# A nanobody against a TIGR03067 domain-containing protein

The target is a TIGR03067 domain-containing protein from Verrucomicrobiota.

Target sequence: MSASPNGTGPIDGIWELVRAELDGEVAPELLALKTEMELSAGAYVVRFDGVVESRGTFTQDGGPEENTLILRGTEGPNAGQVIPCIYQYVGDRLRVCYGLDGVAPTGFVTPAGADQYLASYRRMTLQE

Starting nanobody, numbered sequentially along the chain: EVQLVESGGGLVEAGGSLRLSCVASGLTSNVLLMAWFRQVPGQEREFVSHIRWSDGRTYYADSVKGRFTISRDNAKNAMYLQMNELKPDDTAVYYCAAYEYREGGIVRLVPKVFWGQGTQVTVSS

Predicted complex (target, then binder):
Amino acid sequence: MSASPNGTGPIDGIWELVRAELDGEVAPELLALKTEMELSAGAYVVRFDGVVESRGTFTQDGGPEENTLILRGTEGPNAGQVIPCIYQYVGDRLRVCYGLDGVAPTGFVTPAGADQYLASYRRMTLQE
Amino acid sequence: EVQLVESGGGLVEAGGSLRLSCVASGLTSNVLLMAWFRQVPGQEREFVSHIRWSDGRTYYADSVKGRFTISRDNAKNAMYLQMNELKPDDTAVYYCAAYEYREGGIVRLVPKVFWGQGTQVTVSS
């Protein structure tokens, strides 16, 4: 048997943004932000180039075929925001589609005119 | 609306230096960072460097680290790129970009991005 890091769920970790999509198009300019998403024990932190930009809590509801993730901002400019998401992870890759207008996405697509953001992440290694 | 005007491009011999400028108008207090990108015709734009507007924190692509220095002058709403030890592979159109947080309860995950028109840098061997 193996112990999970921190004793938490399988998407816990630090995730580096490697692909961004908005309005049906890849948005490589967003990679200039050097975005990291940290998920740990029901807390999330978003960093741009090592600097915390937002933080809050997350909850997830995932059966074998339902992978929902809800982010709730707790501090700073995003306090009180609720962002419903769907997510999918395989190994060291995580995709999250964010409903930026408060409406949960129904797929990993970003139709033009929808306020949906599709982020693809790679898991980062924390050990030195 | 944010408008960005690049200048300072030109022709230079390999090993030489150039200093690019980007002057912004219409920036608001929501500005997060400004960045330089470059593009060779027929290829995707490539990230070069960024500078965080509030505190001057910088980041560089590996291909330019140690040779290029980004800086800013908040009073002039200007960003600069000092390019030293230029190589023929640095030949490209260089674009300035500005990133602003969205207003009105917008999630701080996806800023708005504004682009300049570009300035040509040509490095001869």

Nothing here was measured: all structures and effects on binding are computed predictions.

## The CDR3 loop

Round 1 introduced p.Val110Ile in the binder's CDR3, where valine lay against the target's Leu22, Leu30 and Tyr117. Binding to the target probably persisted unchanged, and the starting design remained the baseline. Isoleucine kept Leu22 and Tyr117 but lost Leu30, so this nonpolar patch seemed to accept an extra carbon without rewarding it.

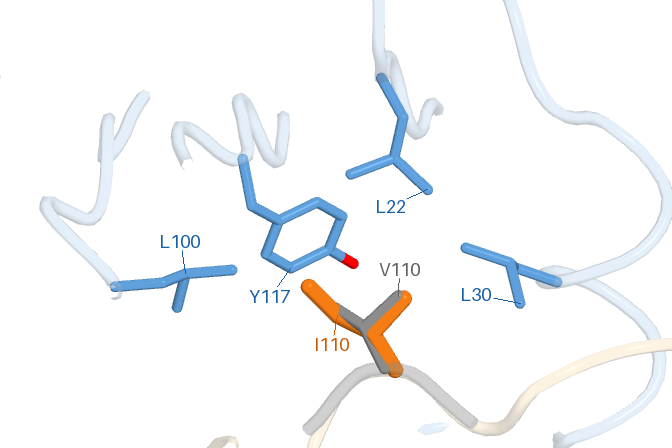
The site of p.Val110Ile, with the old side chain in gray, the new one in orange, and the target's Leu22, Leu30, Leu100 and Tyr117 in blue. In every panel, a dashed line is a polar contact in that particular model; a bond that most other predictions lack is treated as absent in the text.

Round 2 tested p.Ile106Glu, at a CDR3 residue that only grazed the target's Gln81. The variant was predicted to keep the affinity of the baseline and was not adopted. Glutamate likewise just brushed Gln81. Elsewhere, binder Leu33 met target Leu33, binder Tyr101 reached target Pro77, and binder Leu109 left target Val46. Position 106 was probably exposed enough for a charge to stay in water.

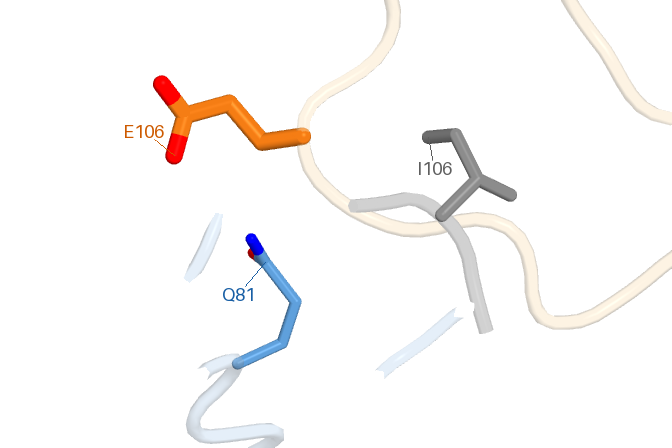
The p.Ile106Glu site beside target Gln81, with the old binder superimposed on the new pose.

In round 3, p.Val113Tyr replaced a CDR3 valine that rested on the target's Glu29. The binder carrying it underperformed the baseline in predicted binding and was set aside. Tyrosine touched both Glu29 and Leu30 of the target, while binder Pro111 reached target Phe48 and binder Trp115 formed a hydrogen bond with Glu29. These gains did not explain the result, though the large ring may have been awkward to fit against the target's helix.

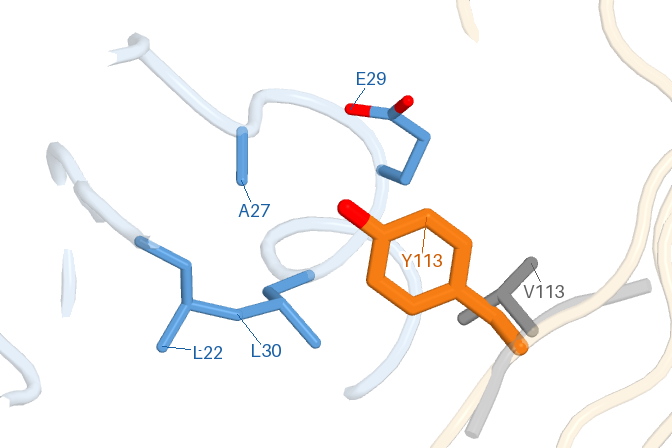
The p.Val113Tyr site with target Leu22, Ala27, Glu29 and Leu30.

Round 4 shortened the isoleucine that skimmed target Gln81, through p.Ile106Val. Binding probably stayed about the same, and the baseline stood. Valine settled against the target's Leu100 instead, an exchange of peripheral contacts that apparently mattered little.

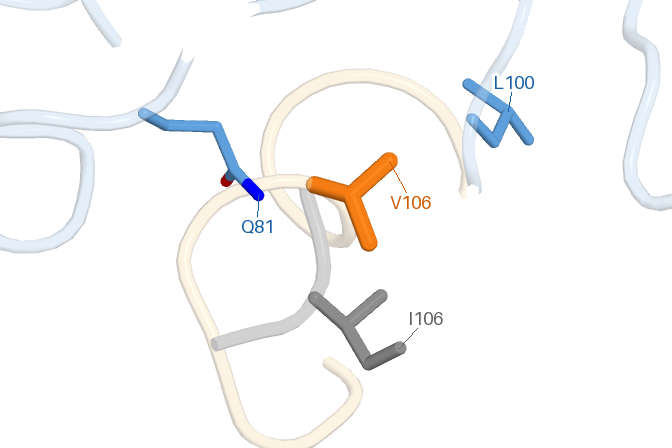
The p.Ile106Val site with target Gln81 and Leu100.

## The target's Phe48 to Glu53 stretch and the edge of CDR3

Round 5 brought p.Leu32Arg into CDR1, where leucine packed against the target's Phe48. The variant was expected to lose affinity and was dropped. Arginine gave up Phe48 for a salt bridge with target Glu53. Binder Tyr101 lost its hydrogen bond to that glutamate and touched Phe48, and the Leu33 residues of the two chains met. The ion pair probably could not repay the loss of both a nonpolar contact and an existing hydrogen bond.

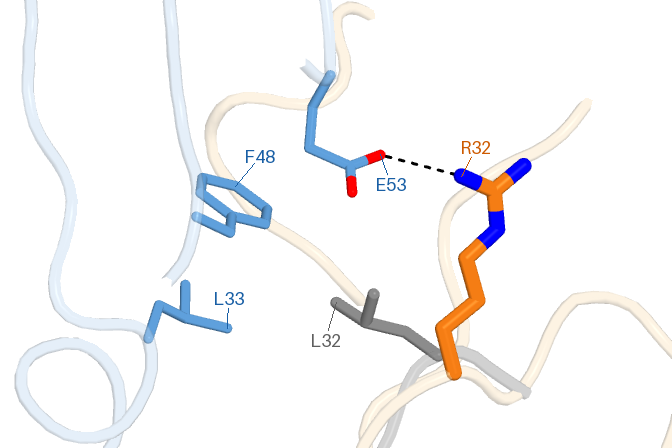
The p.Leu32Arg site with target Leu33, Phe48 and Glu53.

Round 6 tried p.Ile106Asn at the CDR3 position in faint contact with target Gln81. This binder fell behind the baseline in modelled binding and was not kept. Asparagine made only a glancing contact with target Leu100. Since glutamate had been tolerated, polarity alone could not be blamed, and the contacts offered no clear cause.

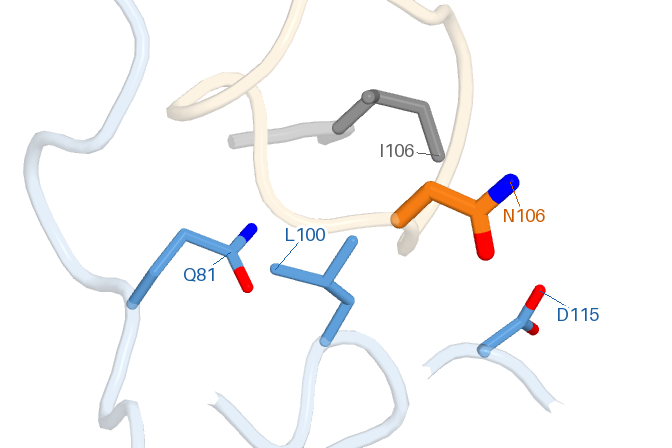
The p.Ile106Asn site with target Gln81, Leu100 and Asp115.

Round 7 reversed a charge in CDR2 with p.Arg57Asp. The arginine had formed a salt bridge with the target's Asp49 and a hydrogen bond to its backbone. Binding probably deteriorated, so Arg57 stayed. Aspartate made neither interaction and placed its negative charge close to Asp49, likely turning attraction into repulsion.

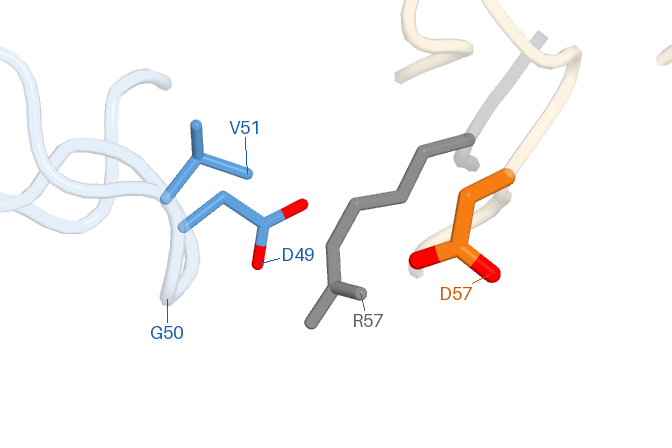
The p.Arg57Asp site with target Asp49, Gly50 and Val51.

In round 8, p.Arg52Asp changed another CDR2 arginine, one that leaned on the target's Val51. The variant was predicted to lose a great deal of affinity and was discarded. Aspartate had no lasting contact with the target. It was probably too short to cover Val51, and its charge would have been poorly suited to a surface bearing Asp49 and Glu53.

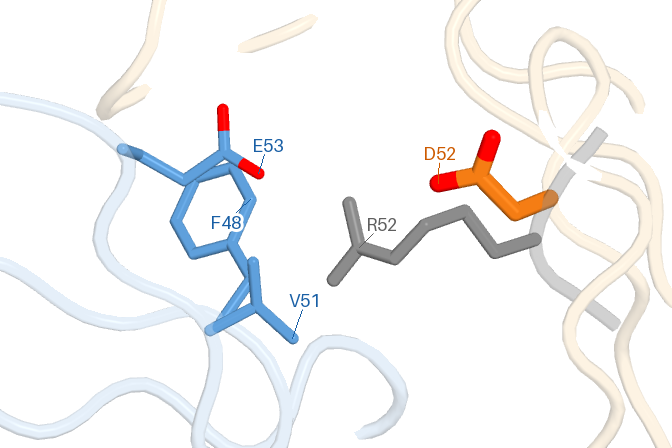
The p.Arg52Asp site with target Phe48, Val51 and Glu53.

## The target's leucines, helix and Phe48

Round 9 applied p.Val110Pro to the CDR3 valine lying on target Leu22, Leu30 and Tyr117. The resulting binder outperformed the baseline in predicted binding and became the new baseline. Proline kept those partners and added target Leu100. Binder Leu33, Tyr101 and Ile106 gained contacts with target Leu33, Pro77 and Asp101, respectively, while binder Leu109 left target Val46 and Tyr98.

Proline restricts the backbone, and next to the binder's Pro111 it may have held the loop in a shape that suited the patch. Given the neutral result with isoleucine, shape seemed more important here than nonpolar bulk.

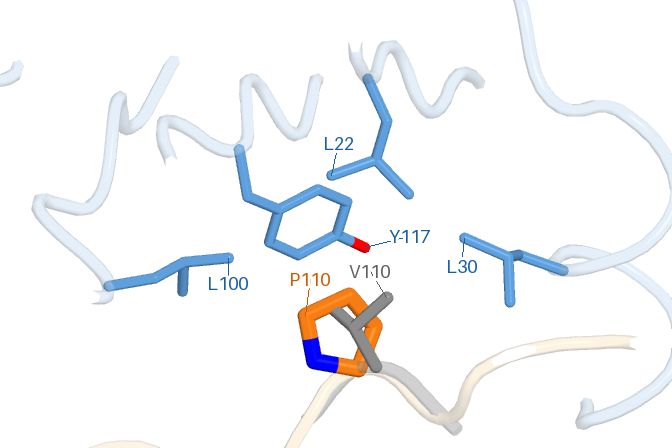
The p.Val110Pro site with target Leu22, Leu30, Leu100 and Tyr117.

Round 10 added p.Tyr99Met to the Pro110 baseline. This CDR3 tyrosine made a hydrogen bond to the backbone of target Glu29 and packed against target Leu33. Binding probably weakened, and tyrosine was retained. Methionine still reached Leu33 but, having no hydroxyl, lost the hydrogen bond, which was the likely cost.

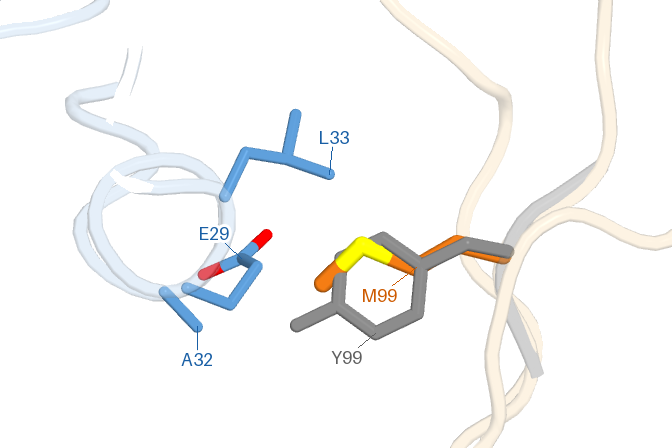
The p.Tyr99Met site with target Glu29, Ala32 and Leu33.

Round 11 tested p.Leu32Ile at the CDR1 residue resting on target Phe48. The variant was predicted to gain affinity, and the baseline now carried both Ile32 and Pro110. Isoleucine touched the same phenylalanine, so the contacts alone did not account for the gain. Its branch near the backbone may have steadied the loop or improved the fit, while preserving the nonpolar character that arginine had removed.

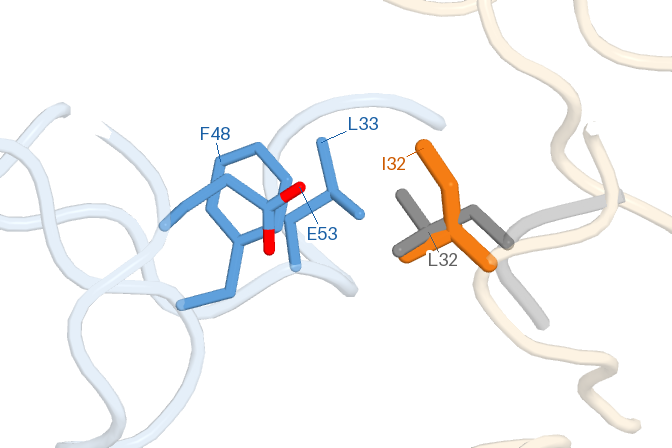
The p.Leu32Ile site with target Leu33, Phe48 and Glu53.

## Contacts across the three loops

In round 12, p.Tyr59Lys replaced a CDR2 tyrosine that lay against the target's Lys34 and Asp49. This binder fell far short of the baseline in computed binding and was rejected. Lysine formed a salt bridge with Asp49 but no longer touched Lys34, and binder Arg52 gained a salt bridge with target Glu53. The broad aromatic surface was probably worth more than these ion pairs, particularly as binder His50 and Arg57 already engaged Asp49.

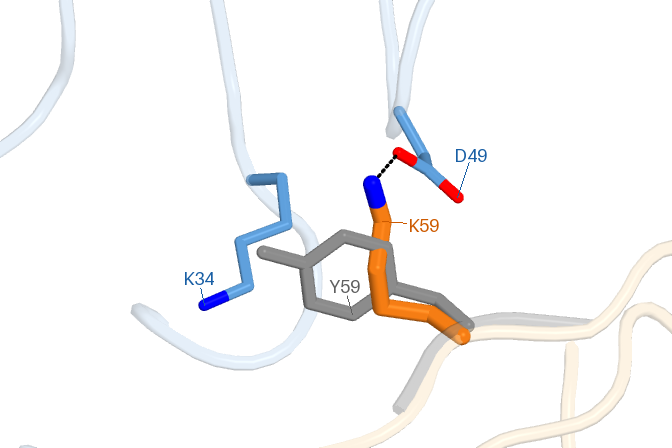
The p.Tyr59Lys site with target Lys34 and Asp49.

Round 13 made the mutation p.Arg108Lys in CDR3. Arginine packed against target Pro77, and its backbone formed a hydrogen bond with target Asn78. Binding probably held steady, and the baseline was left as it was. Lysine reproduced both interactions, suggesting that neither depended on arginine's guanidinium group.

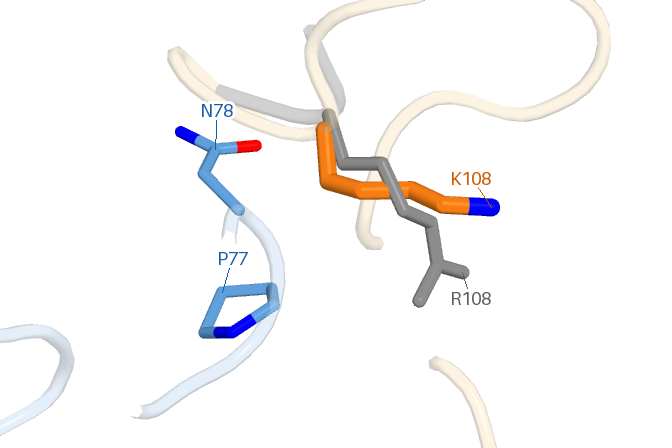
The p.Arg108Lys site with target Pro77 and Asn78.

Round 14 examined p.Tyr99Leu, at the CDR3 tyrosine that touched target Glu29 and Leu33 and bonded to the Glu29 backbone. The variant was expected to lose much affinity and was not carried forward. Leucine kept only the Leu33 contact. Like methionine, it lacked the hydrogen bond, and its shorter, branched side chain may have filled the ring's space even less well.

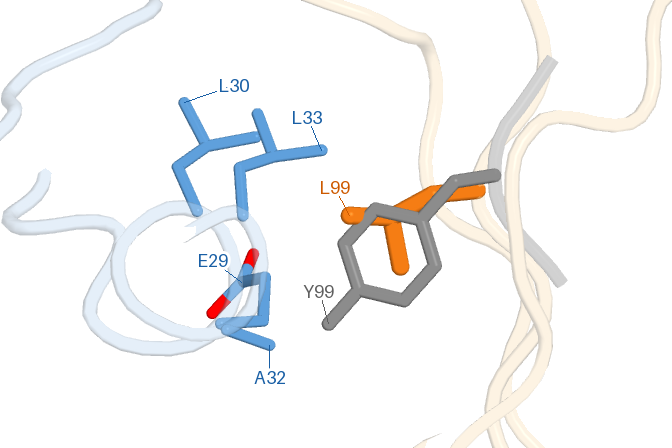
The p.Tyr99Leu site with target Glu29, Leu30, Ala32 and Leu33.

Round 15 introduced p.Leu33Met in CDR1, where the binder's leucine touched the target's own Leu33. This binder matched the baseline in predicted binding, so leucine stayed. Methionine kept that contact and extended to target Ala32. Either nonpolar side chain seemed adequate, with the extra reach perhaps offset by methionine's flexibility.

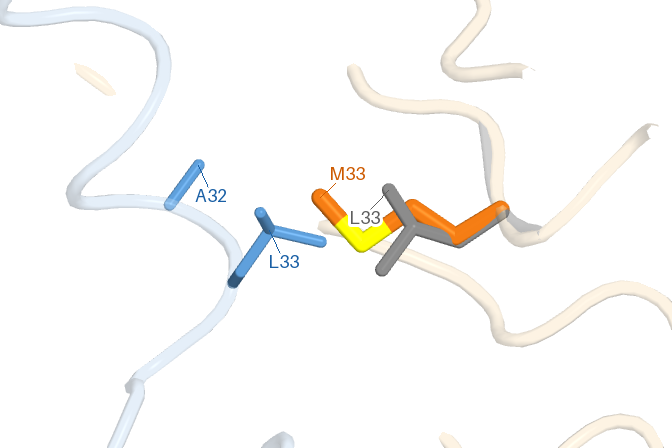
The p.Leu33Met site with target Ala32 and Leu33.

Round 16 applied p.Arg52Lys to the CDR2 arginine covering target Val51. Binding probably declined, and the mutation was not kept. Lysine left Val51 and formed a salt bridge with target Glu53. Both lysine and aspartate had thus lost the Val51 contact, which suggested that arginine's packing mattered and that positive charge alone was not enough.

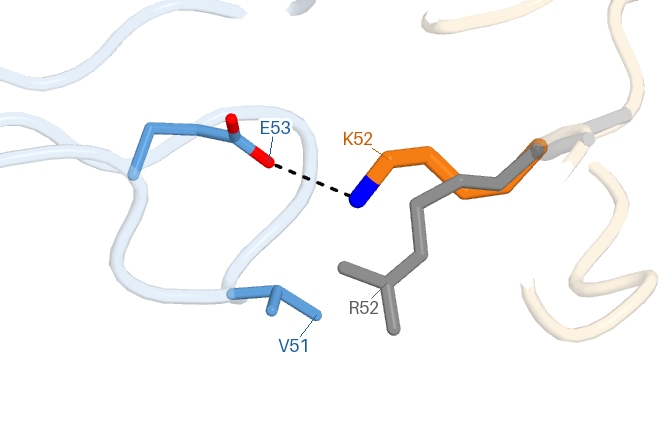
The p.Arg52Lys site with target Val51 and Glu53.

## The whole interface

The best design was the baseline from round 11, p.Leu32Ile/p.Val110Pro. It was predicted to bind better than the starting nanobody, and its interface was modelled with confidence.

Final sequence: EVQLVESGGGLVEAGGSLRLSCVASGLTSNVILMAWFRQVPGQEREFVSHIRWSDGRTYYADSVKGRFTISRDNAKNAMYLQMNELKPDDTAVYYCAAYEYREGGIVRLPPKVFWGQGTQVTVSS

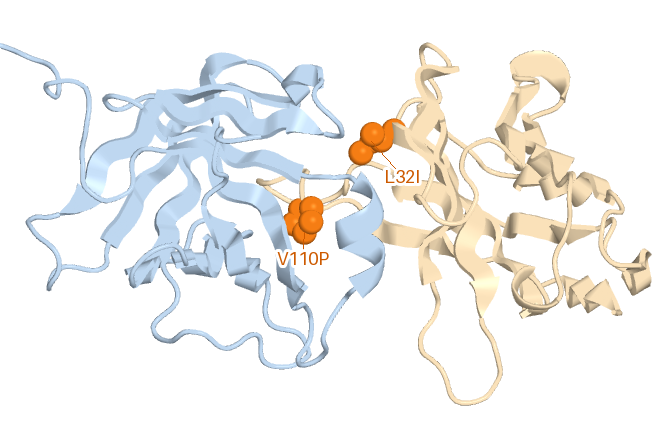
The final complex, with the target in pale blue, the binder in pale orange, and the side chains of p.Leu32Ile/p.Val110Pro as orange spheres.

The predictions favored compact nonpolar side chains on the target's hydrophobic patches: binder Ile32 on Phe48, and binder Pro110 among Leu22, Leu30, Leu100 and Tyr117. Along the target's helix, they favored Tyr99 for its ring and its hydrogen bond to the Glu29 backbone, valine over tyrosine at binder position 113, and either leucine or methionine at 33. In CDR2, they favored Arg52 on target Val51, Arg57 paired with target Asp49, and Tyr59 across target Lys34 and Asp49.

Binder Phe37, Phe47, His50, Tyr101, Val107, Leu109, Pro111 and Trp115 also contributed contacts but were never varied. Position 108 accepted lysine, and 106 accepted valine or glutamate, though asparagine fared worse.

The predictions argued against acidic residues at binder positions 52 and 57, aliphatic replacements for Tyr99, and trading packing for a salt bridge. At binder positions 32, 52 and 59, a new ion pair with the target's Asp49 or Glu53 came each time with weaker predicted binding.